# A nanobody against the MutT protein of Chloroflexota

The surface this nanobody covers lies mostly near the target's C-terminus, where a glutamate-rich loop runs beside a helix bearing both charged and hydrophobic side chains. The target is the DNA mismatch repair protein MutT from Chloroflexota.

Target sequence: MAKKSQNNFCSKCGYKLESIHNTQTSEFNCKKCNSTFYLDPKVAAVVIVKKQDKILLVKRSIEPHLGKWSLLSGYVNRGEKVEEAAIREVKEEVHIDVSITELQGVYSGLSPVVIVVFHAVHNSGELSISNEVSDFKWVKNEEIPELPFIYDQEIIKDYLLRIQNN

Starting nanobody (VHH, 117 residues): QVQLVESGGGLVQSGDSLRLSCTASGRISNLNYIGWYRQAPGKRRELVADITREGRIKYADSVKGRFTISRDNTKDTVYLQMNSLKPEDTAVYYCNAFKKGRYKLYWGKGTQVTVSS

Predicted complex (target, then binder):
Amino acid sequence: MAKKSQNNFCSKCGYKLESIHNTQTSEFNCKKCNSTFYLDPKVAAVVIVKKQDKILLVKRSIEPHLGKWSLLSGYVNRGEKVEEAAIREVKEEVHIDVSITELQGVYSGLSPVVIVVFHAVHNSGELSISNEVSDFKWVKNEEIPELPFIYDQEIIKDYLLRIQNN
Amino acid sequence: QVQLVESGGGLVQSGDSLRLSCTASGRISNLNYIGWYRQAPGKRRELVADITREGRIKYADSVKGRFTISRDNTKDTVYLQMNSLKPEDTAVYYCNAFKKGRYKLYWGKGTQVTVSS
Repeated sequence: MAKKSQNNFCSKCGYKLESIHNTQTSEFNCKKCNSTFYLDPKVAAVVIVKKQDKILLVKRSIEPHLGKWSLLSGYVNRGEKVEEAAIREVKEEVHIDVSITELQGVYSGLSPVVIVVFHAVHNSGELSISNEVSDFKWVKNEEIPELPFIYDQEIIKDYLLRIQNN
Repeated sequence: QVQLVESGGGLVQSGDSLRLSCTASGRISNLNYIGWYRQAPGKRRELVADITREGRIKYADSVKGRFTISRDNTKDTVYLQMNSLKPEDTAVYYCNAFKKGRYKLYWGKGTQVTVSS
């Protein structure tokens, strides 16, 4: 099923563009002025907030995957360091301050989003819900439920391999 | 609980081929990932190849073009075809998996592959 189109206008000449479908490349041309335009990938920070043998999960109150448990995550703003985006998203979503302890890795190639995964520890503040988060819980490493995003399986596999290998 | 049993390891010469098998004690269609890792003496365990339930395949750069992972859902078995073996491929090869519905790692006992020059 094709996605609903969005009206777009050429940023150079103002000509109304047809719907954009990005299957192989993220580029298109304006039919009037022949300018070439590129769609950038999005970058998201994902944060595994650790506490002893547990990680923090949040229950989503926004789409996609409304009502599902997930890792804390959010998009990186232009000009923002990815580590700072990770800290900011945790603060926005559950109102705690965390310190980044390591970079786990980068996950890409299967969606228009590049995922950067960090480990973090709680410093201060009390967990509370937000517009994006309706619930939260600390989950033991051996009890992590199936999570909904395309990279979550690989992220949790890599996490578990790290803690088992020291 | 999932049991994973590896077979097909052995001693071979450089340039030879080997085929490893990993058989699961349940249906492999219930596993989110099945793959092969290897560990040489004094080194960390490293990914060799894996395959997801959806059929996505990933290889380590060091084995691309020489190794092929495949699976047979009717036999609940994952294979690693290893061609053009090099002494650097010498390691214990482990099968591992995740089970659908929760993230728990399952490991086989491993099978030794030794490649002499």

All structures and binding effects described here are predicted by computer, not measured in a laboratory. Residues are numbered sequentially along each chain, not by an antibody scheme. Each step makes substitutions in the running best binder, initially the starting design, and is compared with it.

## F98W

The binder's Phe98, in CDR3, rests against target Lys157 and Leu160. After F98W, does the nanobody bind more or less avidly?

Less avidly, the prediction says, so Phe98 stays. No reliable pose emerges, but the larger indole may be too bulky beside the helix.

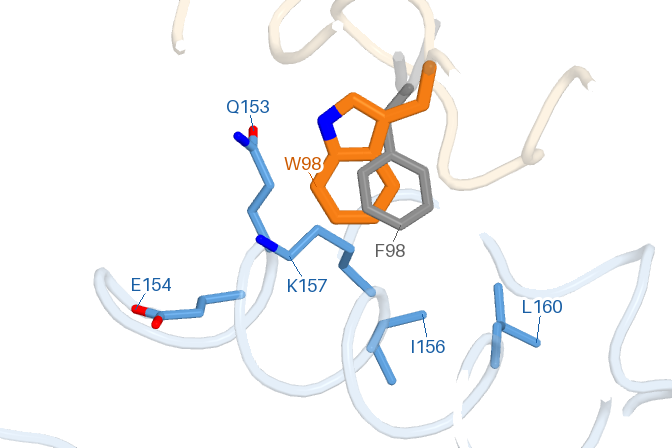
F98W near target Lys157 and Leu160, with the old side chain gray, the new one orange and target residues blue. In every panel, a dashed line is a polar contact in that particular model; the text counts only contacts that most of the models share.

## Y33N

In CDR1, Tyr33 lies against target Gln153 and Glu154. What is the binding outcome of Y33N?

Predicted binding is impaired, and the substitution is dropped. The variant cannot be placed with confidence; perhaps asparagine gives up the ring's packing and supplies nothing in return.

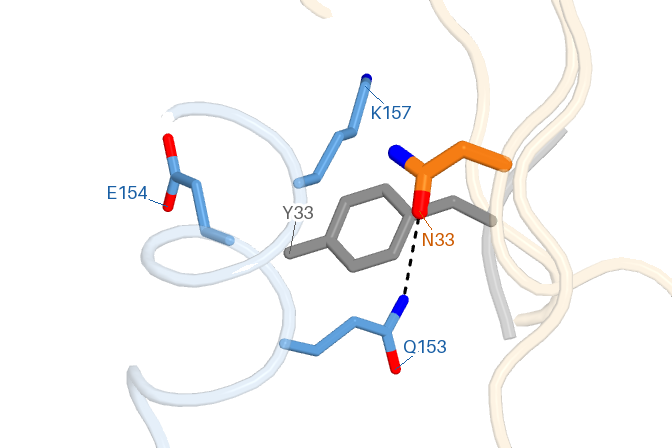
Y33N with target Gln153, Glu154 and Lys157.

## G101N+Y103D

In CDR3, Gly101 grazes target Glu146. Nearby, binder Tyr103 nestles among target Ile144, Pro145, Glu146, Gln153 and Ile156, pairs backbones with Ile144 and hydrogen-bonds to the Leu147 backbone. Could you say whether G101N+Y103D favours binding?

No, it is predicted to be unfavourable and is discarded. The pose is uncertain. Aspartate plausibly suits an acidic, partly hydrophobic site poorly, though either substitution could be responsible.

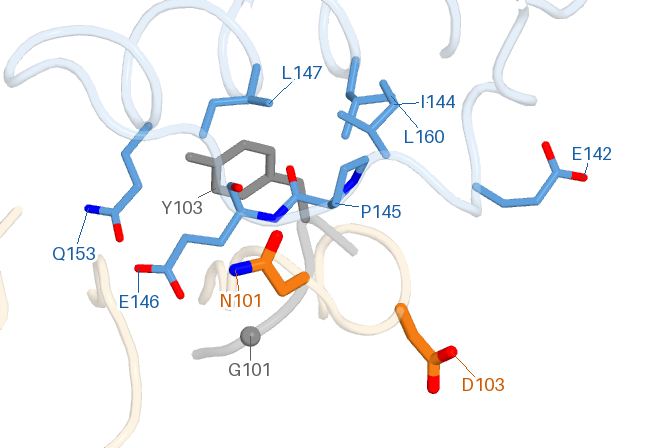
G101N+Y103D laid onto the earlier design's pose, near target Ile144, Glu146 and Leu147.

## D50Y+Y103W

Asp50 in CDR2 forms a salt bridge with target Lys157, while binder Tyr103 spans the target's loop and helix. How does D50Y+Y103W affect the bound state?

The modelled bound state is destabilised, so neither is kept. No dependable structure shows why, but tyrosine lacks the salt bridge's negative charge, and tryptophan has no hydroxyl.

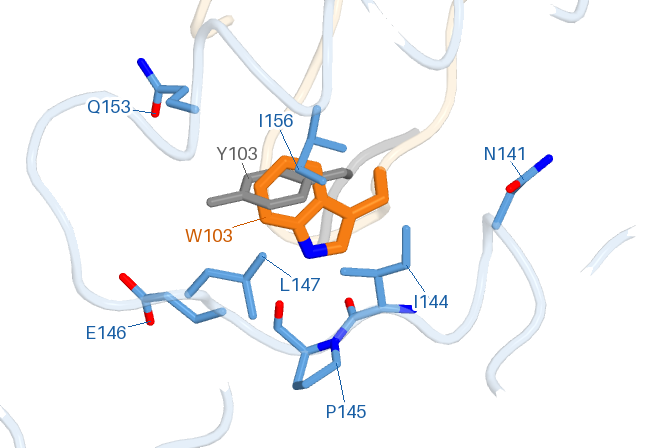
Y103W among target Ile144, Pro145, Leu147 and Ile156.

## Y33V+Y103I

The binder's Tyr33 and Tyr103 both touch target Gln153. After Y33V+Y103I makes them branched and aliphatic, is binding more or less avid?

Less avid, by prediction, and the starting design stands. There is no trustworthy pose, and losing either ring or its hydroxyl could matter.

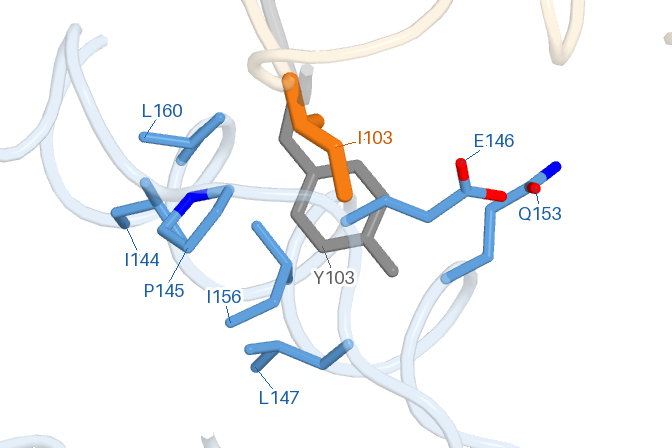
Y103I among target Ile144, Gln153 and Ile156.

## F98E+R102L

Binder Phe98 meets target Lys157 and Leu160, whereas Arg102 in CDR3 only brushes target Ile144. How would you describe the outcome of F98E+R102L?

Impaired binding is predicted, and the pair is dropped. Glutamate could in principle pair with Lys157, but no convincing pose supports that. Lost hydrophobic packing is one possible cost.

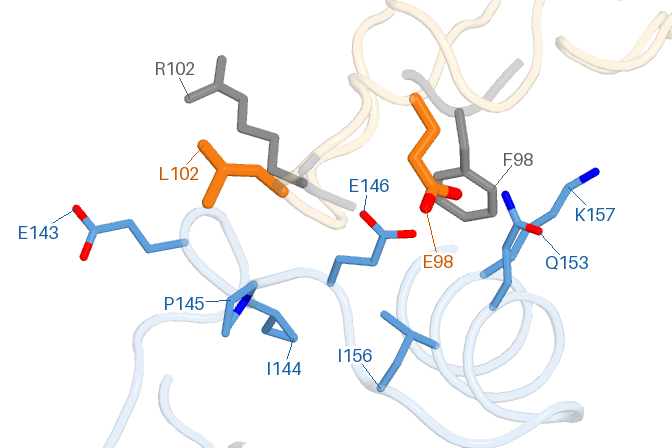
F98E+R102L with target Glu143, Ile144 and Lys157.

## K58V+F98L

Lys58 in CDR2 forms a salt bridge with target Glu154 but sits near the like charge of target Lys157, which binder Phe98 also touches. Is K58V+F98L a favourable change?

No, it is computed to be unfavourable, so both original residues stay. With the pose unresolved, the cause could be the lost salt bridge, the lost ring or both.

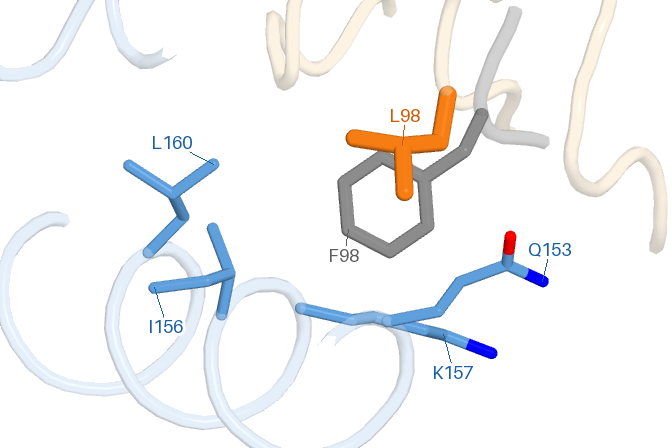
F98L beside target Ile156, Lys157 and Leu160.

## Y33S

The ring of binder Tyr33 covers target Gln153 and Glu154. What does Y33S do to the bound state?

It greatly stabilises the modelled complex, and this variant becomes the running best. Ser33 hydrogen-bonds to target Lys157. Binder Phe98 now also meets target Gln153, and binder Gly101 pairs backbones with target Glu146.

A small side chain probably lets the binder settle closer. Since asparagine fared worse, shrinking the residue seems insufficient, and serine's particular size and hydroxyl placement may both count.

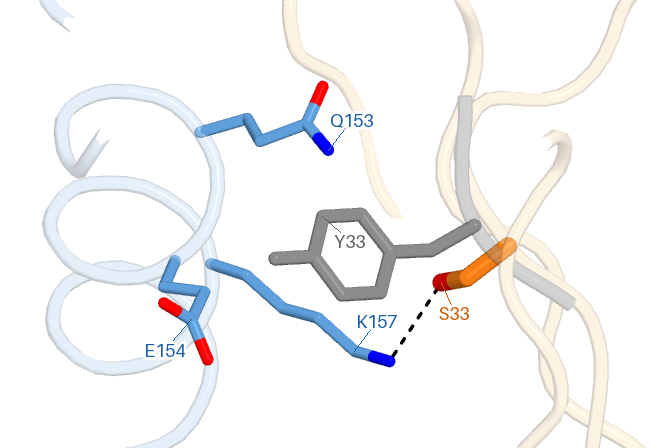
Y33S with target Gln153, Glu154 and Lys157.

## Y103H

Binder Tyr103 lies along the target loop from Ile144 to Leu147, hydrogen-bonding to its backbone, and reaches Gln153 and Ile156. After Y103H, does the nanobody bind more or less avidly?

Far less avidly, according to the prediction, so tyrosine stays. No firm pose results. The smaller, more polar ring probably cannot reproduce tyrosine's packing and reach.

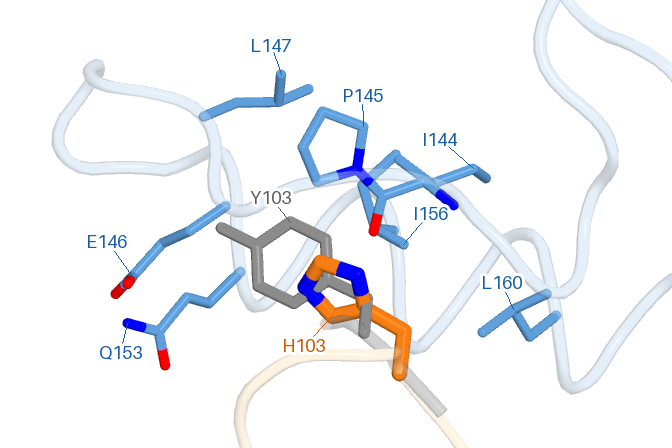
Y103H among target Ile144, Leu147 and Ile156.

## N32L+K100G

Asn32 in CDR1 leans on target Gln153, and Lys100 in CDR3 skims target Glu146. What is the binding outcome of N32L+K100G?

Predicted binding is much improved, and both substitutions enter the running best. Leu32 and Gly100 make essentially the same contacts as their predecessors, but the backbone of binder Gly101 gains a hydrogen bond to Glu146. Glycine's flexibility may help CDR3 fit the target loop, although this step alone cannot divide the credit.

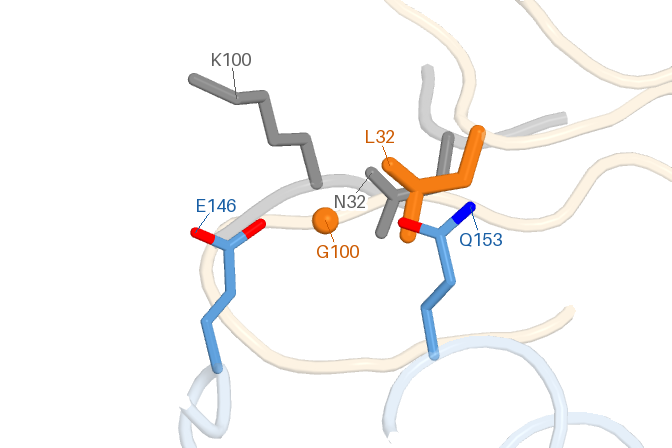
N32L+K100G with target Glu146 and Gln153.

## R102P

Binder Arg102 now lies against target Glu143 and hydrogen-bonds to its backbone. Could you say whether R102P is favourable?

Yes, it is predicted to be favourable and is carried forward. Pro102 still touches Glu143, but that hydrogen bond goes, as does the one binder Gly101 just gained. The contacts therefore do not explain the gain; proline may stiffen CDR3 in a shape suited to binding.

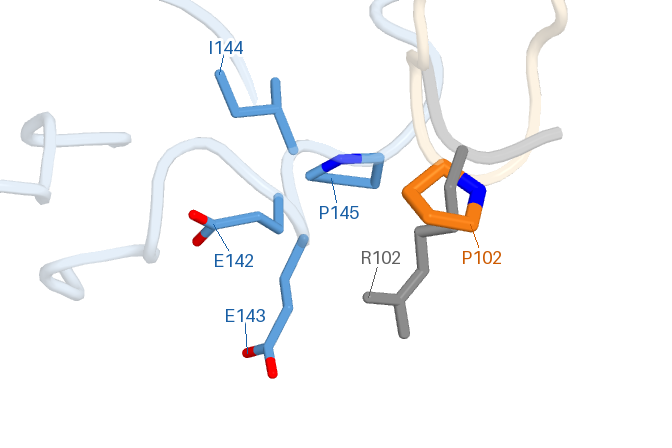
R102P beside target Glu142, Glu143, Ile144 and Pro145.

## Y103K

Binder Tyr103 still bridges the acidic target loop and the helix residues Gln153 and Ile156. How would you characterise the impact of Y103K on the bound state?

The computed bound state is strongly destabilised, and the substitution is rejected. Lys103 keeps the backbone pairing with target Ile144 and much of the packing, but loses the Gln153 contact and the hydrogen bond to target Leu147. Binder Phe98 gains contact with Ile156. Apparently a complementary charge cannot replace the ring and hydroxyl.

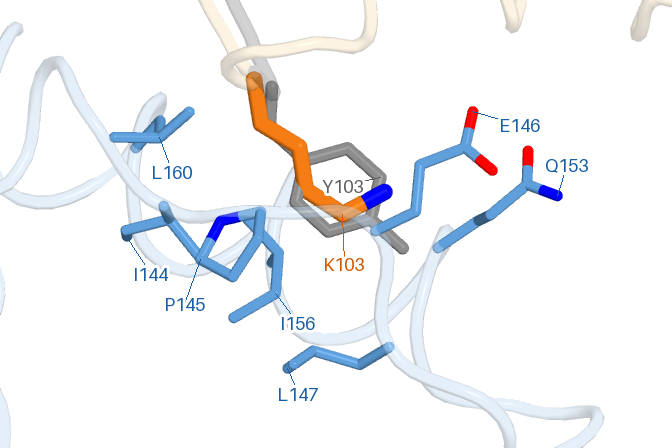
Y103K among target Ile144, Glu146, Leu147 and Gln153.

## E54Q+L105R

Glu54 in CDR2 scarcely reaches target Gln153, while Leu105 in CDR3 sits against target Lys157, Leu160, Leu161 and Gln164. After E54Q+L105R, is binding more or less avid?

It is expected to be far less avid, so neither is kept. Gln54 makes no lasting contact. Arg105 hydrogen-bonds to the Lys157 backbone and still meets the leucines, but loses Gln164. Placing a charge on this hydrophobic patch is the likelier problem, though it is not tested alone.

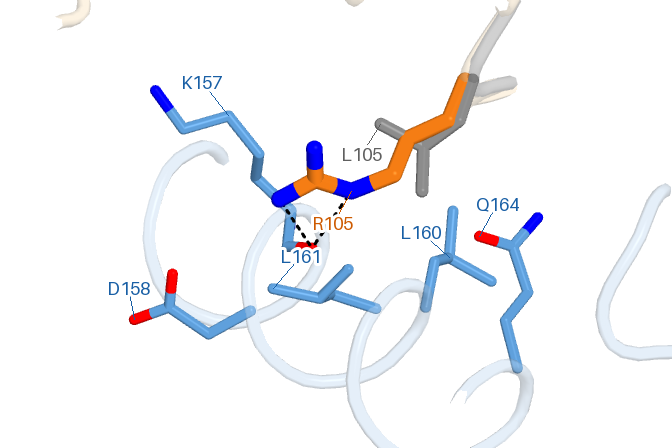
L105R against target Lys157, Leu160, Leu161 and Gln164.

## P102N+L105W

Binder Pro102 touches target Glu143, and binder Leu105 covers the leucines of the target helix. What outcome follows P102N+L105W?

Predicted binding is severely impaired, and the running best stands. No credible pose is found. A looser CDR3, an oversized indole or both could be responsible.

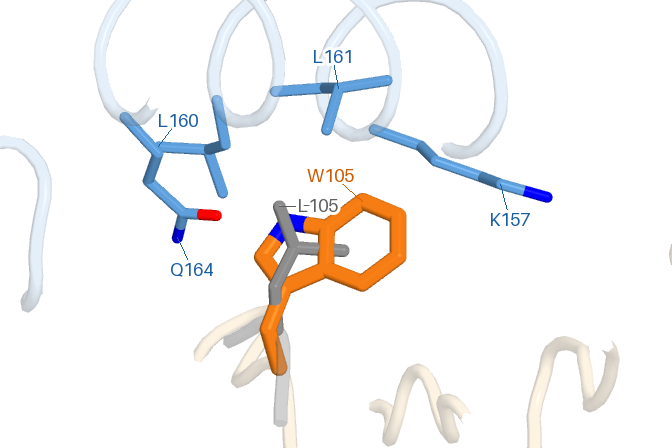
L105W against target Lys157, Leu160, Leu161 and Gln164.

## G100S+K104R

In CDR3, Gly100 lightly touches target Glu146, and Lys104 brushes target Glu142 and Leu160. Would G100S+K104R be a favourable change?

It is predicted to be about neutral and is not adopted. Ser100 remains peripheral, while Arg104 hydrogen-bonds to the Glu142 backbone. A bond at the interface's edge may add little because water competes for it.

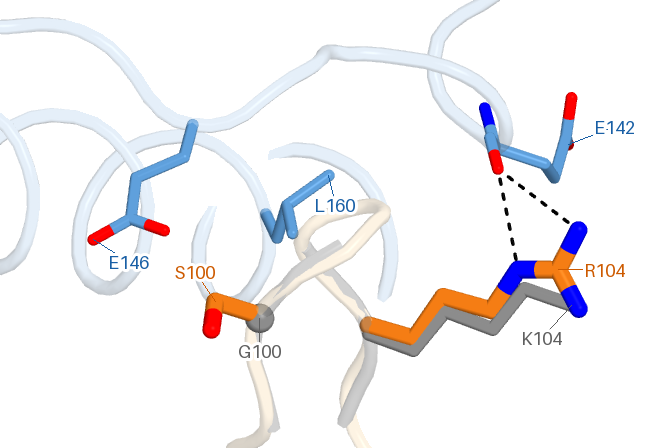
G100S+K104R with target Glu142, Glu146 and Leu160.

## L32N

Binder Leu32 rests on target Gln153. How does L32N, which restores the original residue, affect the bound state?

The modelled stability is essentially unaltered, and Leu32 stays. Asn32 hydrogen-bonds to Gln153, so either kind of contact seems to serve. This suggests that K100G supplied most of the earlier joint gain.

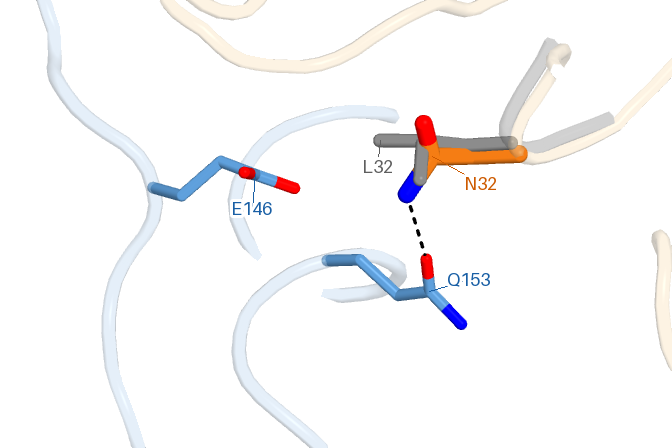
L32N with target Glu146 and Gln153.

## F98T

Binder Phe98 now lies against target Gln153 and Lys157. After F98T, does the nanobody bind more or less avidly?

Less avidly, the prediction indicates, so phenylalanine is retained. Thr98 and binder Asn96 hydrogen-bond to Lys157, binder Tyr37 gains contact with it, and the backbone of binder Leu32 hydrogen-bonds to Gln153. These additions apparently do not repay the loss of the phenyl ring's packing.

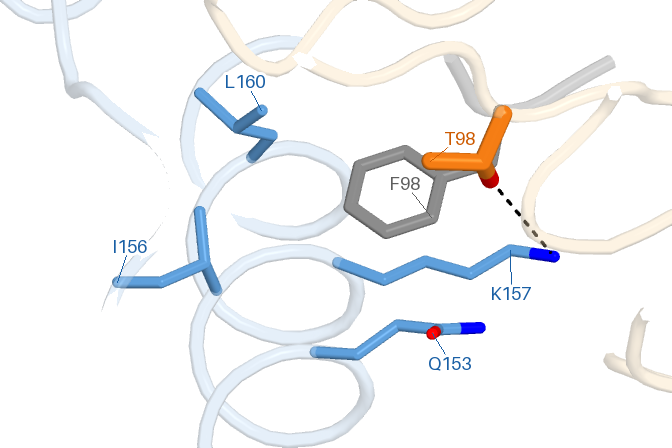
F98T beside target Gln153, Ile156, Lys157 and Leu160.

## Which design is best overall?

The best design carries N32L+Y33S+K100G+R102P. It is predicted to bind far better than the start, and its interface is modelled with confidence.

Final sequence: QVQLVESGGGLVQSGDSLRLSCTASGRISNLLSIGWYRQAPGKRRELVADITREGRIKYADSVKGRFTISRDNTKDTVYLQMNSLKPEDTAVYYCNAFKGGPYKLYWGKGTQVTVSS

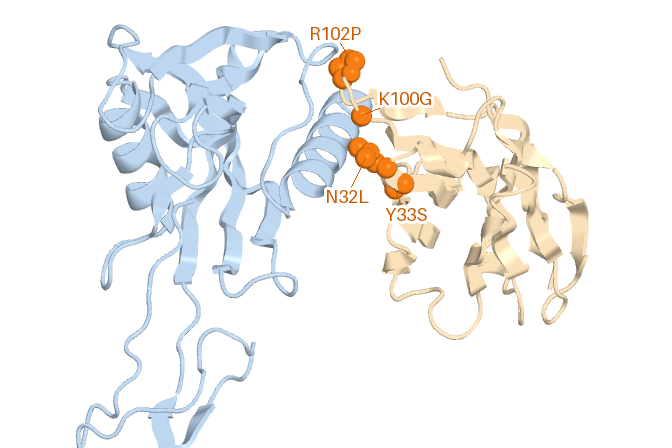
The whole final complex, with the target pale blue, the binder pale orange and the side chains that differ from the start as orange spheres.

## What does this target want from a binder?

The predictions favour tyrosine at binder position 103, bridging the target's loop and helix and hydrogen-bonding to the backbones of Ile144 and Leu147. Along the helix they favour the binder's hydrophobic Phe98 and Leu105, although Leu105 was only replaced alongside other substitutions. Framework Tyr37 and Trp107, never varied, also cover target Leu161.

Around target Lys157, the preferred arrangement has a small hydrogen-bonding serine at binder position 33. The binder's Asp50 and Lys58 form salt bridges with target Lys157 and Glu154 respectively, though neither was tested alone. In CDR3, the predictions favour proline at 102 and probably a small residue at 100. Position 32 accepts leucine or asparagine, and 104 appears to accept lysine or arginine.

They argue against replacing binder Tyr103, trading Phe98 for something larger or polar, and probably putting charge or bulk at 105. Extra hydrogen bonds alone are a poor guide here, since predicted binding can fall as they appear and rise as they go.